User: The target is a DUF11 domain-containing protein from Streptomycetaceae.

Target sequence: MAEVVEFAYEAPEISEEGDVVTWHWVIVNNGSEPVTKVVLTHRVTPTVVFDRLTGPSEVVGEVVKSRWETLGAGEKSEGTITAALPEDLTGTVQINGRVVWQNATAN

Starting antibody Fv, numbered sequentially along each chain: VH: QVQLVQSGAEVKKPGSSVKVSCKASGGSLLYVWLHWVRQAPGQGLEWIGRIFAYYDLTNYNQKFKGRATITADKSTSTAYMELSSLRSEDTAVYYCARSDNYYGLNLAYWGQGTLVTVSS VL: QIQLTQSPSSLSASVGDRVTITCSASSSRRPLYWYQQKPGKAPKAWIYYPDELASGVPSRFSGSGSGTDYTLTISSLQPEDFATYYCQQFRGKRWTFGGGTKVEIK

Computed backbone of the complex, before any changes:
């Protein structure tokens, strides 16, 4: 079953030297009602050092958190995450997201 | 404006240790990356390490690994940098600096600095 | 060892002069940051690569960069611009600073 709040990452942009990566993310409320206290947590494995962020995002320890007080019905948001890759990377780097929210209640 | 307030200047003998403190005047240091950087007289800036106090995460410049210890007291929201086995070349102004929430590699806010003099 | 090479290490210039400072990364560049430091004071964040000025920085300052070379330019030097300027980049698991460029009034 599709989630009311969905997010996705586009294919990352990697610098010519392969030492800086940028992910572009999008989030949408597919529901007919607003959702509140939305938090999208972005985790990169293996651990990287985050730098420039666009969108309503901040570095929290080893993750990035993007936050919205409210996402209206059908509302979309987007941003980017730039990070320095480990010099000794032996495999791929992956980004994974997790989103939490509260439904707007009648009360 | 955020202000980082550091402990006062110190004079130390070779072989001893020094512990410098850093506290935010209008907030908490628990939920930001806090860095330590030093500057010897007439010289450039040298990064020592950083801490994210809430999760007790630290990273060190390899040059100082084994001599530098960065800690925090969560109850007082105060960070510390301890440097052991002091030598004359450790004479420097020691700064704390916190990252920008928006540019994670930027050292956005700096303390006033703490002069540590190691007299031989 | 990863190095950021700043040039010149010092310069003397007159009020009104155009001043350009260069920072070159030896093997890696982006992102890169500039700081201003006046004697006896802590450094201040100054320019976020490529050309975004920190809050309160006068518009006579600009930044640019391509590849591994980055510049800080002051279009018309003012007395309050006398300071040392540092570039900074994350590489080698550390925050690496350039050696600094001291700008002096002639």
């Amino acid at each position: 079953m599709a989630e009311v709040v969905e997010f996705a990452y586009e294919a990352p942009e990697i610098s010519e030297e392969g030492d800086v990566v940028t992910w572009h993310w999008v989030i949408v409320n597919n529901g007919s009602e607003p959702v509140t206290k939305v938090v999208l947590t972005h985790r990169v494995t293996p651990t990287v050092v985050f730098d420039r962020l666009t969108g309503p995002s901040e570095v929290v320890g080893e993750v990035v958190k993007s936050r919205w007080e409210t996402l209206g019905a059908g509302e979309k948001s987007e941003g980017t995450i730039t990070a320095a890759l480990p010099e000794d990377l032996t495999g791929t780097v992956q980004i994974n997201g997790r989103v939490v929210w509260q439904n707007a209640t009648a009360n | 404006q955020v202000q980082l307030v550091q402990s006062g200047a110190e004079v130390k003998k070779p072989g001893s240790s020094v512990k410098v403190s850093c506290k935010a005047s209008g907030g908490s240091l628990l939920y930001v990356w806090l860095h330590w950087v030093r500057q010897a007289p007439g010289q450039g800036l040298e990064w020592i390490g950083r801490i994210f106090a809430y999760y007790d995460l630290t990273n060190y410049n390899q040059k100082f690994k084994g001599r530098a210890t960065i800690t925090a007291d969560k109850s007082t929201s105060t960070a510390y940098m301890e440097l052991s086995s002091l030598r004359s070349e450790d004479t420097a102004v020691y700064y704390c600096a916190r990252s920008d929430n928006y540019y994670g590699l930027n050292l956005a806010y700096w303390g006033q600095g703490t002069l540590v003099t190691v007299s031989s | 060892q990863i190095q950021l090479t700043q040039s010149p290490s010092s310069l003397s210039a007159s009020v009104g002069d155009r001043v350009t400072i260069t920072c070159s990364a030896s093997s890696s560049r982006r992102p890169l940051y500039w700081y201003q430091q006046k004697p006896g004071k802590a450094p201040k964040a100054w320019i976020y690569y490529p050309d975004e000025l920190a809050s309160g920085v006068p518009s006579r300052f600009s930044g640019s960069g391509s590849g591994t070379d980055y510049t800080l330019t002051i279009s018309s030097l003012q007395p309050e611009d006398f300071a040392t300027y540092y570039c900074q980049q994350f590489r080698g698991k550390r925050w690496t600073f350039g050696g600094g460029t001291k700008v002096e009034i002639k």

All structures and binding outcomes here are computed rather than measured.

For the first step, how does the VL W95M variant bind compared with the starting design, our incumbent?

Reply: It is predicted to bind far more weakly. VL Trp95, in CDR-L3, rests against target Val49, and with methionine no reliable bound arrangement emerges. A thin, flexible chain probably cannot replace the broad ring covering that hydrophobic spot.

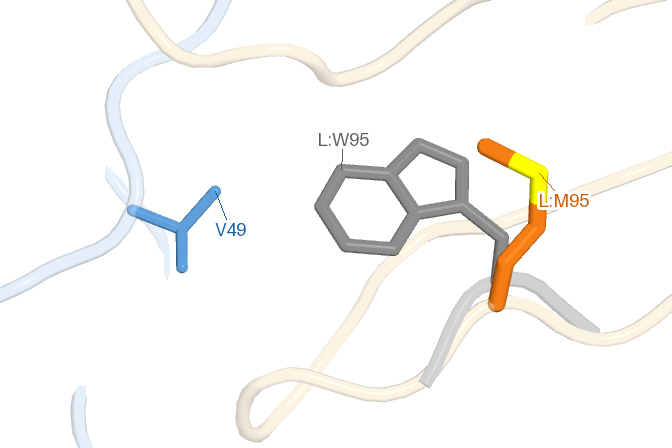
VL W95M overlaid on the earlier pose near target Val49, with the old side chain gray, the new one orange and the target blue. Each close-up shows one of several predicted models, with close polar atoms joined by dashes; the discussion ignores those that don't recur across predictions.

User: Where does VH L57V stand relative to the incumbent?

Reply: Far behind in predicted binding. VH Leu57, in CDR-H2, lies against the target loop at Gly61 and Glu62, while the variant cannot be placed with confidence. Valine is also hydrophobic, but may be too short to reach the loop.

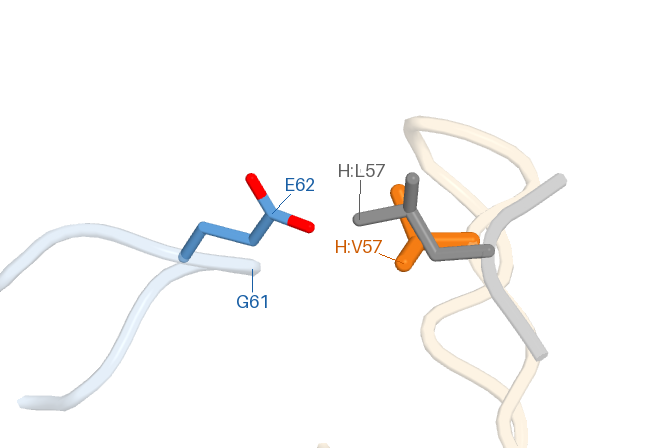
VH L57V beside target Gly61 and Glu62.

User: Would VH F52L tighten or loosen the grip on the target?

Reply: Loosen it greatly, the prediction says. VH Phe52, in CDR-H2, covers target Val60 and Gly61, and leucine leaves the binding geometry uncertain. Glycine exposes the target's backbone, which plausibly suits a flat ring better than a branched chain.

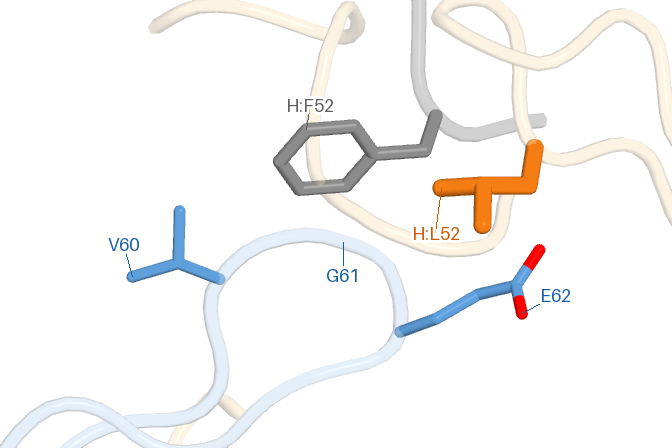
VH F52L with target Val60, Gly61 and Glu62.

User: Would VL Y33N be a gain or a loss for binding?

Reply: A large predicted loss. VL Tyr33, in CDR-L1, hydrogen-bonds to Asp51 on a target strand, and the variant yields no dependable complex. Asparagine can donate hydrogen bonds too, but probably cannot span the same distance.

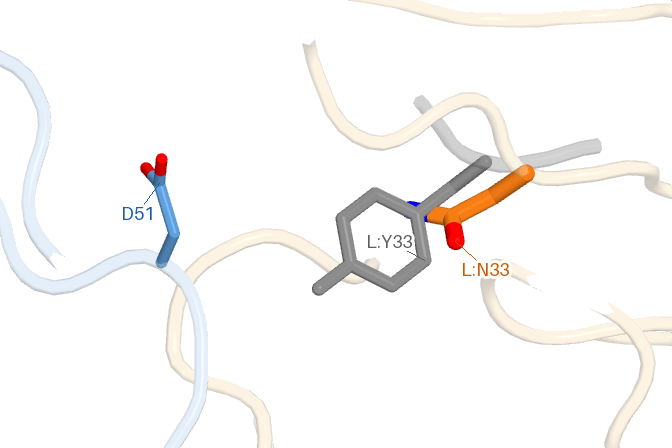
VL Y33N near target Asp51.

User: Describe how VH L57K binds compared with the incumbent.

Reply: Its computed binding is much weaker. Leucine's contact with target Gly61 and Glu62 gives way to an unresolved interface. Lysine could in principle pair with the glutamate, but together with the valine result, this suggests a need for both reach and a nonpolar tip.

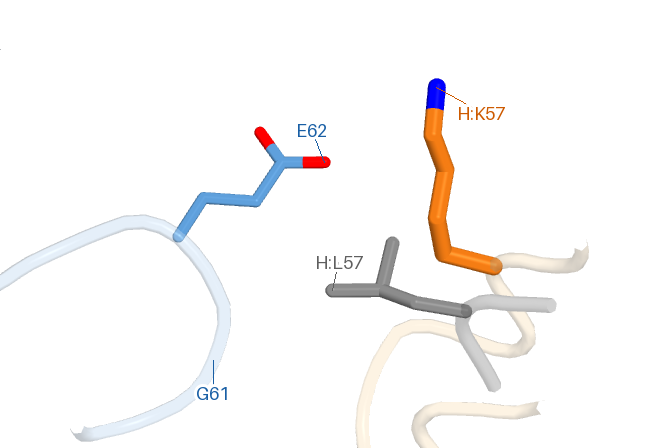
VH L57K beside target Gly61 and Glu62.

User: Where does VL Y33A stand?

Reply: Far behind the incumbent, as modelled. Alanine has no group to replace tyrosine's hydrogen bond to target Asp51, and the Fv finds no convincing placement. As with asparagine, losing the ring's bulk may matter alongside losing the bond.

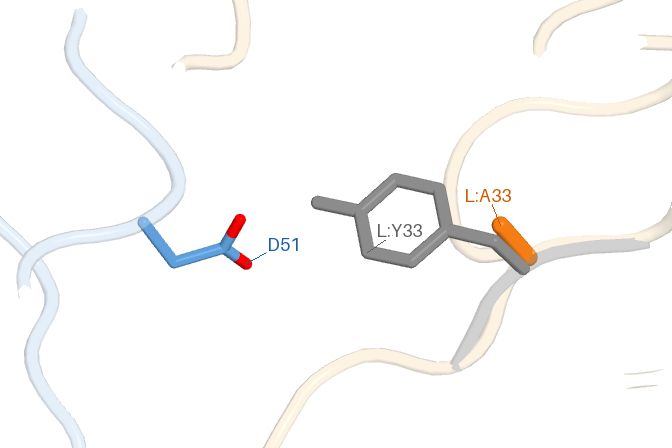
VL Y33A superimposed on the earlier pose, with target Asp51.

User: Would VH F52L and VH N101P together tighten or loosen the grip?

Reply: They are expected to loosen it sharply. In the incumbent, VH Phe52 covers target Val60 and Gly61, while VH Asn101, in CDR-H3, only grazes target Leu53, Ser57, Glu58 and Val59. The variant's contacts cannot be assigned reliably. Since F52L is already damaging alone, this step says little about proline.

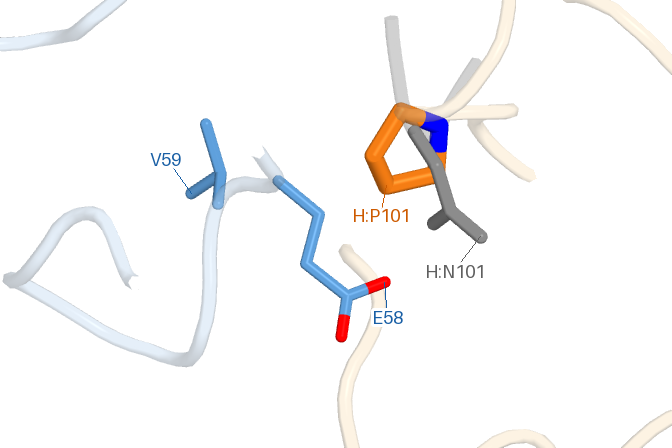
VH N101P overlaid on the earlier pose, with target Glu58 and Val59.

User: Would VH Y31D with VH Y102R be a gain or a loss?

Reply: A large predicted gain, and this variant becomes the incumbent. VH Tyr102, in CDR-H3, merely brushes target Asp51, Arg52, Leu53, Gly55 and Ser57. Arginine there forms a backbone-to-backbone hydrogen bond with target Leu53 and also bonds to the backbone of target Gly55. Elsewhere, VL Arg30 comes to rest against target Asp19.

VH position 31, in CDR-H1, makes no persistent contact as either residue. Better seating of CDR-H3 is therefore a plausible explanation, but neither mutation can be credited separately.

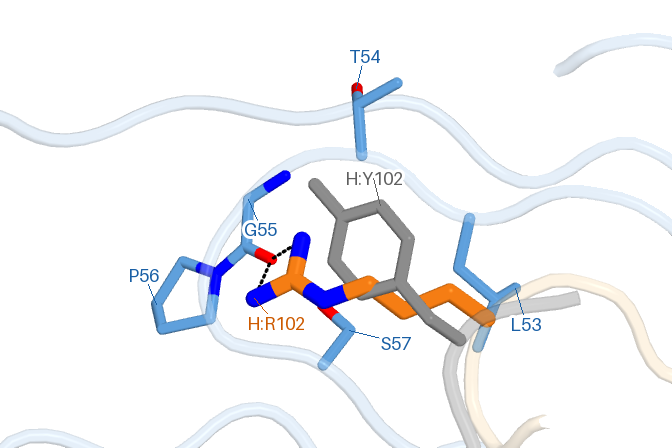
VH Y102R alongside the target stretch from Leu53 to Ser57.

User: How does adding VH R50W and VH G104V affect binding?

Reply: The variant is predicted to bind much more weakly than the new incumbent. VH Arg50, in CDR-H2, skims target Val49, and VH Gly104, in CDR-H3, shares a backbone hydrogen bond with target Asp51. With both replaced, no trustworthy complex appears. Added bulk may crowd the interface, though either mutation could be responsible.

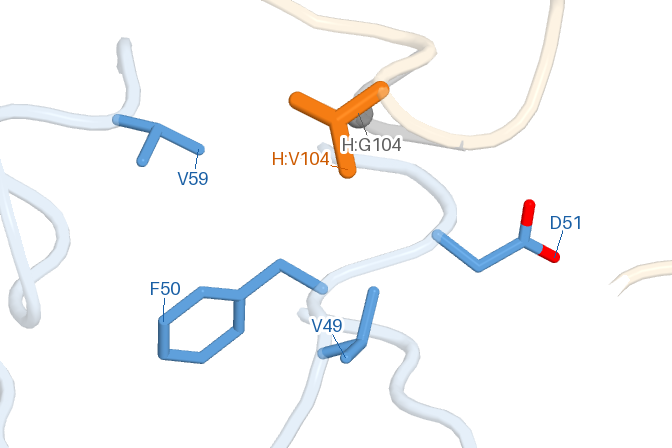
VH G104V among target Val49, Phe50, Asp51 and Val59.

User: Where does VL L32V stand relative to the incumbent?

Reply: Ahead in predicted binding, so it is carried forward. Neither leucine nor valine at this CDR-L1 position keeps contact with the target. On the other chain, VH Asn101 gains a hydrogen bond to target Glu58. The effect may be indirect, but the contacts do not show how it arises.

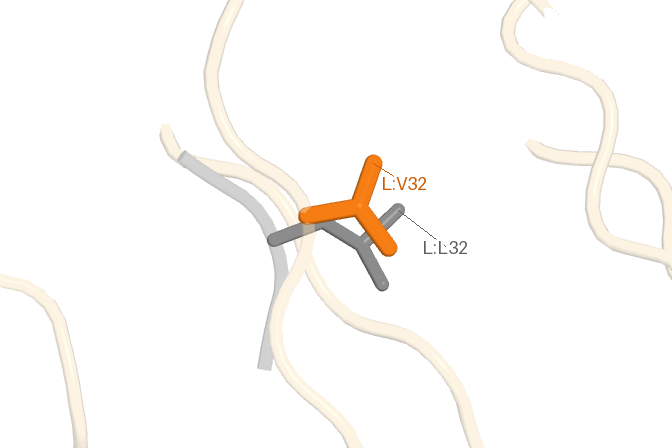
VL L32V, with no target residue close enough to draw.

User: Would VH F52N tighten or loosen the grip?

Reply: Loosen it greatly, by the prediction. Where phenylalanine covers target Val60 and Gly61, asparagine hardly reaches Gly61. VH Tyr55 picks up contact with both, while VH Leu57 loses its contact with target Gly61. That rearrangement apparently does not compensate, and the leucine and asparagine results both point to a need for the ring.

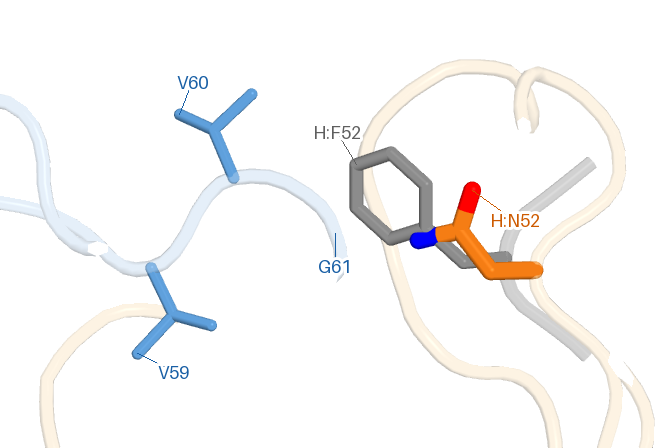
VH F52N with target Val59, Val60 and Gly61.

User: Would VH L105Y with VL R29N be a gain or a loss?

Reply: A heavy computed loss. VH Leu105, in CDR-H3, sits against target Val49 and Asp51. VL Arg29, in CDR-L1, lies against target Glu17 and hydrogen-bonds through its backbone to target Asp19. The variant has no well-defined docking position. Tyrosine may be too bulky, or asparagine may give up useful reach and charge near an acidic loop; this step cannot separate those possibilities.

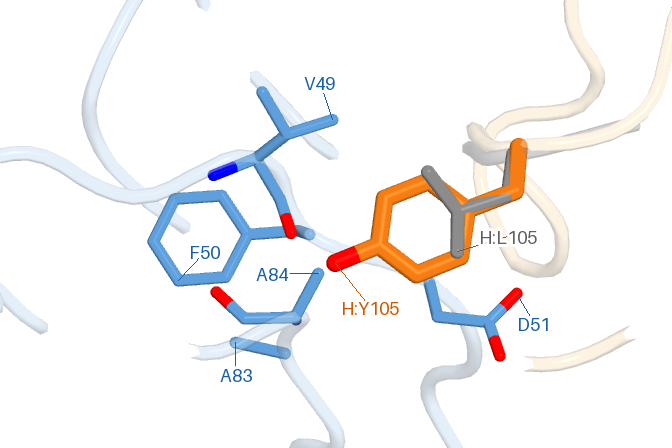
VH L105Y laid over the earlier pose, with target Val49, Phe50, Asp51, Ala83 and Ala84.

User: Describe how VH G104P binds compared with the incumbent.

Reply: It is predicted to bind about equally well, and the incumbent stays. Glycine's backbone hydrogen bond with target Asp51 disappears, while proline nestles against target Phe50, Asp51, Leu53 and Val59. VH Leu105 shifts from target Val49 to Phe50, VH Asn101 loses its bond to target Glu58, and VL Pro31 leaves target Val20. The new nonpolar packing seems to offset the losses.

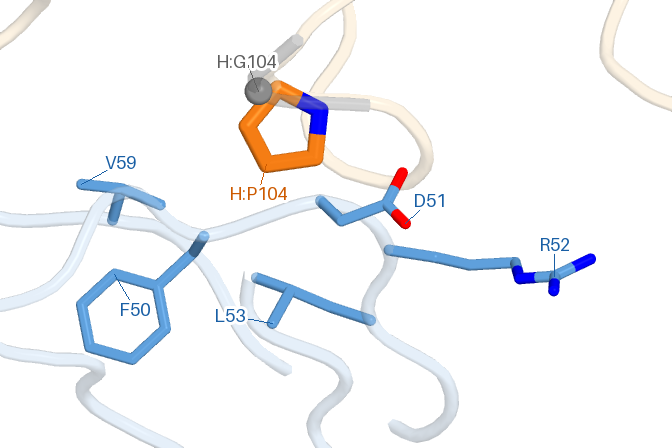
VH G104P among target Phe50, Asp51, Arg52, Leu53 and Val59.

User: Where does VH V32Y with VH N101P stand?

Reply: Far behind the incumbent in the predictions. VH Val32, in CDR-H1, has no lasting target contact, whereas VH Asn101 touches and hydrogen-bonds to target Glu58. How the variant would sit is unclear. Proline removes the side-chain amide and tyrosine might disturb the neighbouring loops, but their effects are not separated here.

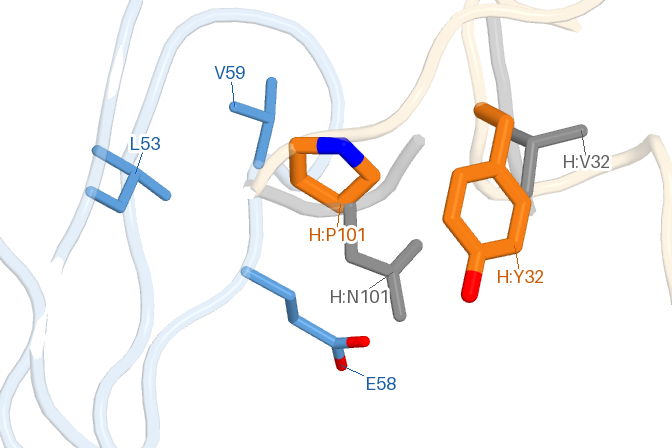
VH N101P and VH V32Y overlaid on the earlier pose, with target Leu53, Glu58 and Val59.

User: Would VL S28A with VL R30H tighten or loosen the grip?

Reply: The modelled grip is much looser. In CDR-L1, VL position 28 only grazes target Asp19 as either serine or alanine. VL Arg30 spans target Asp19 and Glu87 and hydrogen-bonds to the backbone of target Leu85. Histidine keeps only the Asp19 contact, adding a hydrogen bond there.

The bonds from VH Asn101 to target Glu58 and from the VL Arg29 backbone to target Asp19 also vanish. Losing arginine's length and charge between acidic loops is a plausible cause, although S28A may contribute.

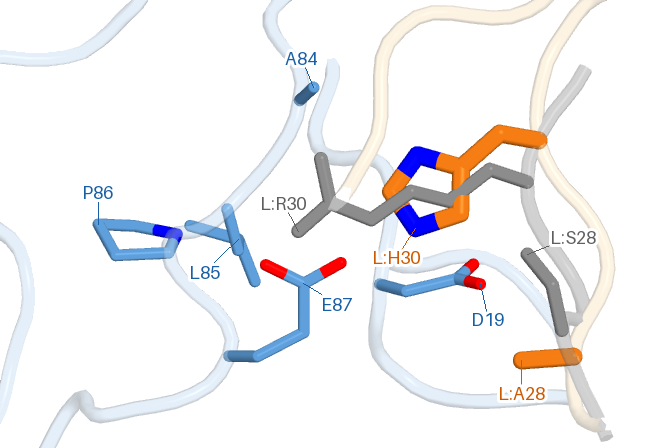
VL R30H and VL S28A with target Asp19, Ala84, Leu85, Pro86 and Glu87.

User: Would VH N101P alone be a gain or a loss?

Reply: A large loss in predicted binding. Proline still lies against target Glu58 and gains a backbone-to-backbone bond with target Val59, but asparagine's hydrogen bond to Glu58 is gone. VL Arg29 also loses its backbone bond to target Asp19, VL Arg30 its contact with target Glu87, and VL Lys93 its salt bridge to target Asp88. A stiffer CDR-H3 may shift the whole Fv, gaining a local bond at the expense of VL.

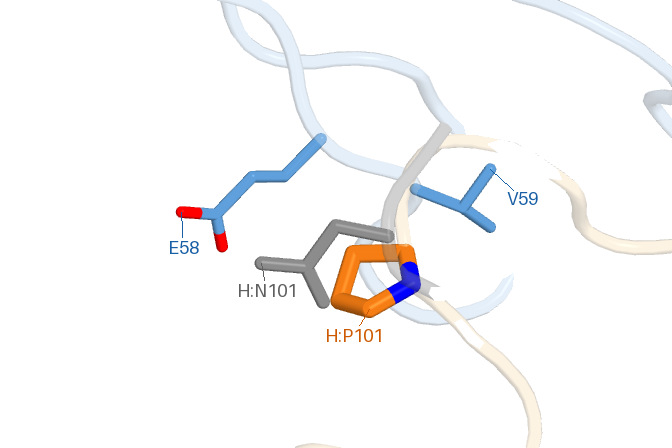
VH N101P beside target Glu58 and Val59.

User: Which design is best overall?

Reply: The one carrying VH Y31D, VH Y102R and VL L32V. It is predicted to bind far better than the start, with moderate confidence in its modelled interface.

Its sequence: VH: QVQLVQSGAEVKKPGSSVKVSCKASGGSLLDVWLHWVRQAPGQGLEWIGRIFAYYDLTNYNQKFKGRATITADKSTSTAYMELSSLRSEDTAVYYCARSDNRYGLNLAYWGQGTLVTVSS VL: QIQLTQSPSSLSASVGDRVTITCSASSSRRPVYWYQQKPGKAPKAWIYYPDELASGVPSRFSGSGSGTDYTLTISSLQPEDFATYYCQQFRGKRWTFGGGTKVEIK

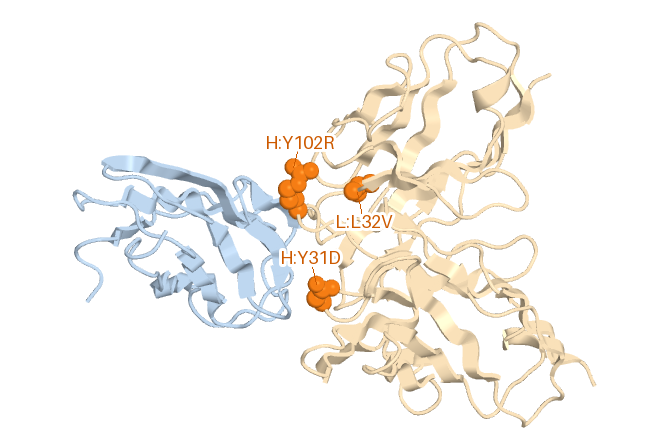
The whole final complex, with the target pale blue, the binder pale orange and the side chains from VH Y31D, VH Y102R and VL L32V as orange spheres.

User: What does this target want from a binder?

Reply: The predictions favor aromatic and nonpolar cover: VL Trp95 on target Val49, VH Phe52 on target Val60 and Gly61, and VH Leu57 on target Gly61 and Glu62. VH Trp33, VH Leu105 and VL Phe90 share these patches, though none is tested alone.

Along the target's strands, they favor hydrogen bonds: VL Tyr33 to target Asp51, VH Asn101 to target Glu58, and the backbones of VH Arg102 and Gly104 to target Leu53 and Asp51. Proline is an even trade at VH position 104. The target's acidic loops appear to suit long, positive side chains at VL positions 29, 30 and 93, while VL Glu52 pairs with target Arg52. VH Asp31, introduced with Arg102, and VL Val32 belong to the favored design despite lacking steady contacts.

The predictions argue against replacing the rings at VH 52, VL 33 and VL 95 with smaller side chains, shortening or charging VH Leu57, and putting proline at VH 101.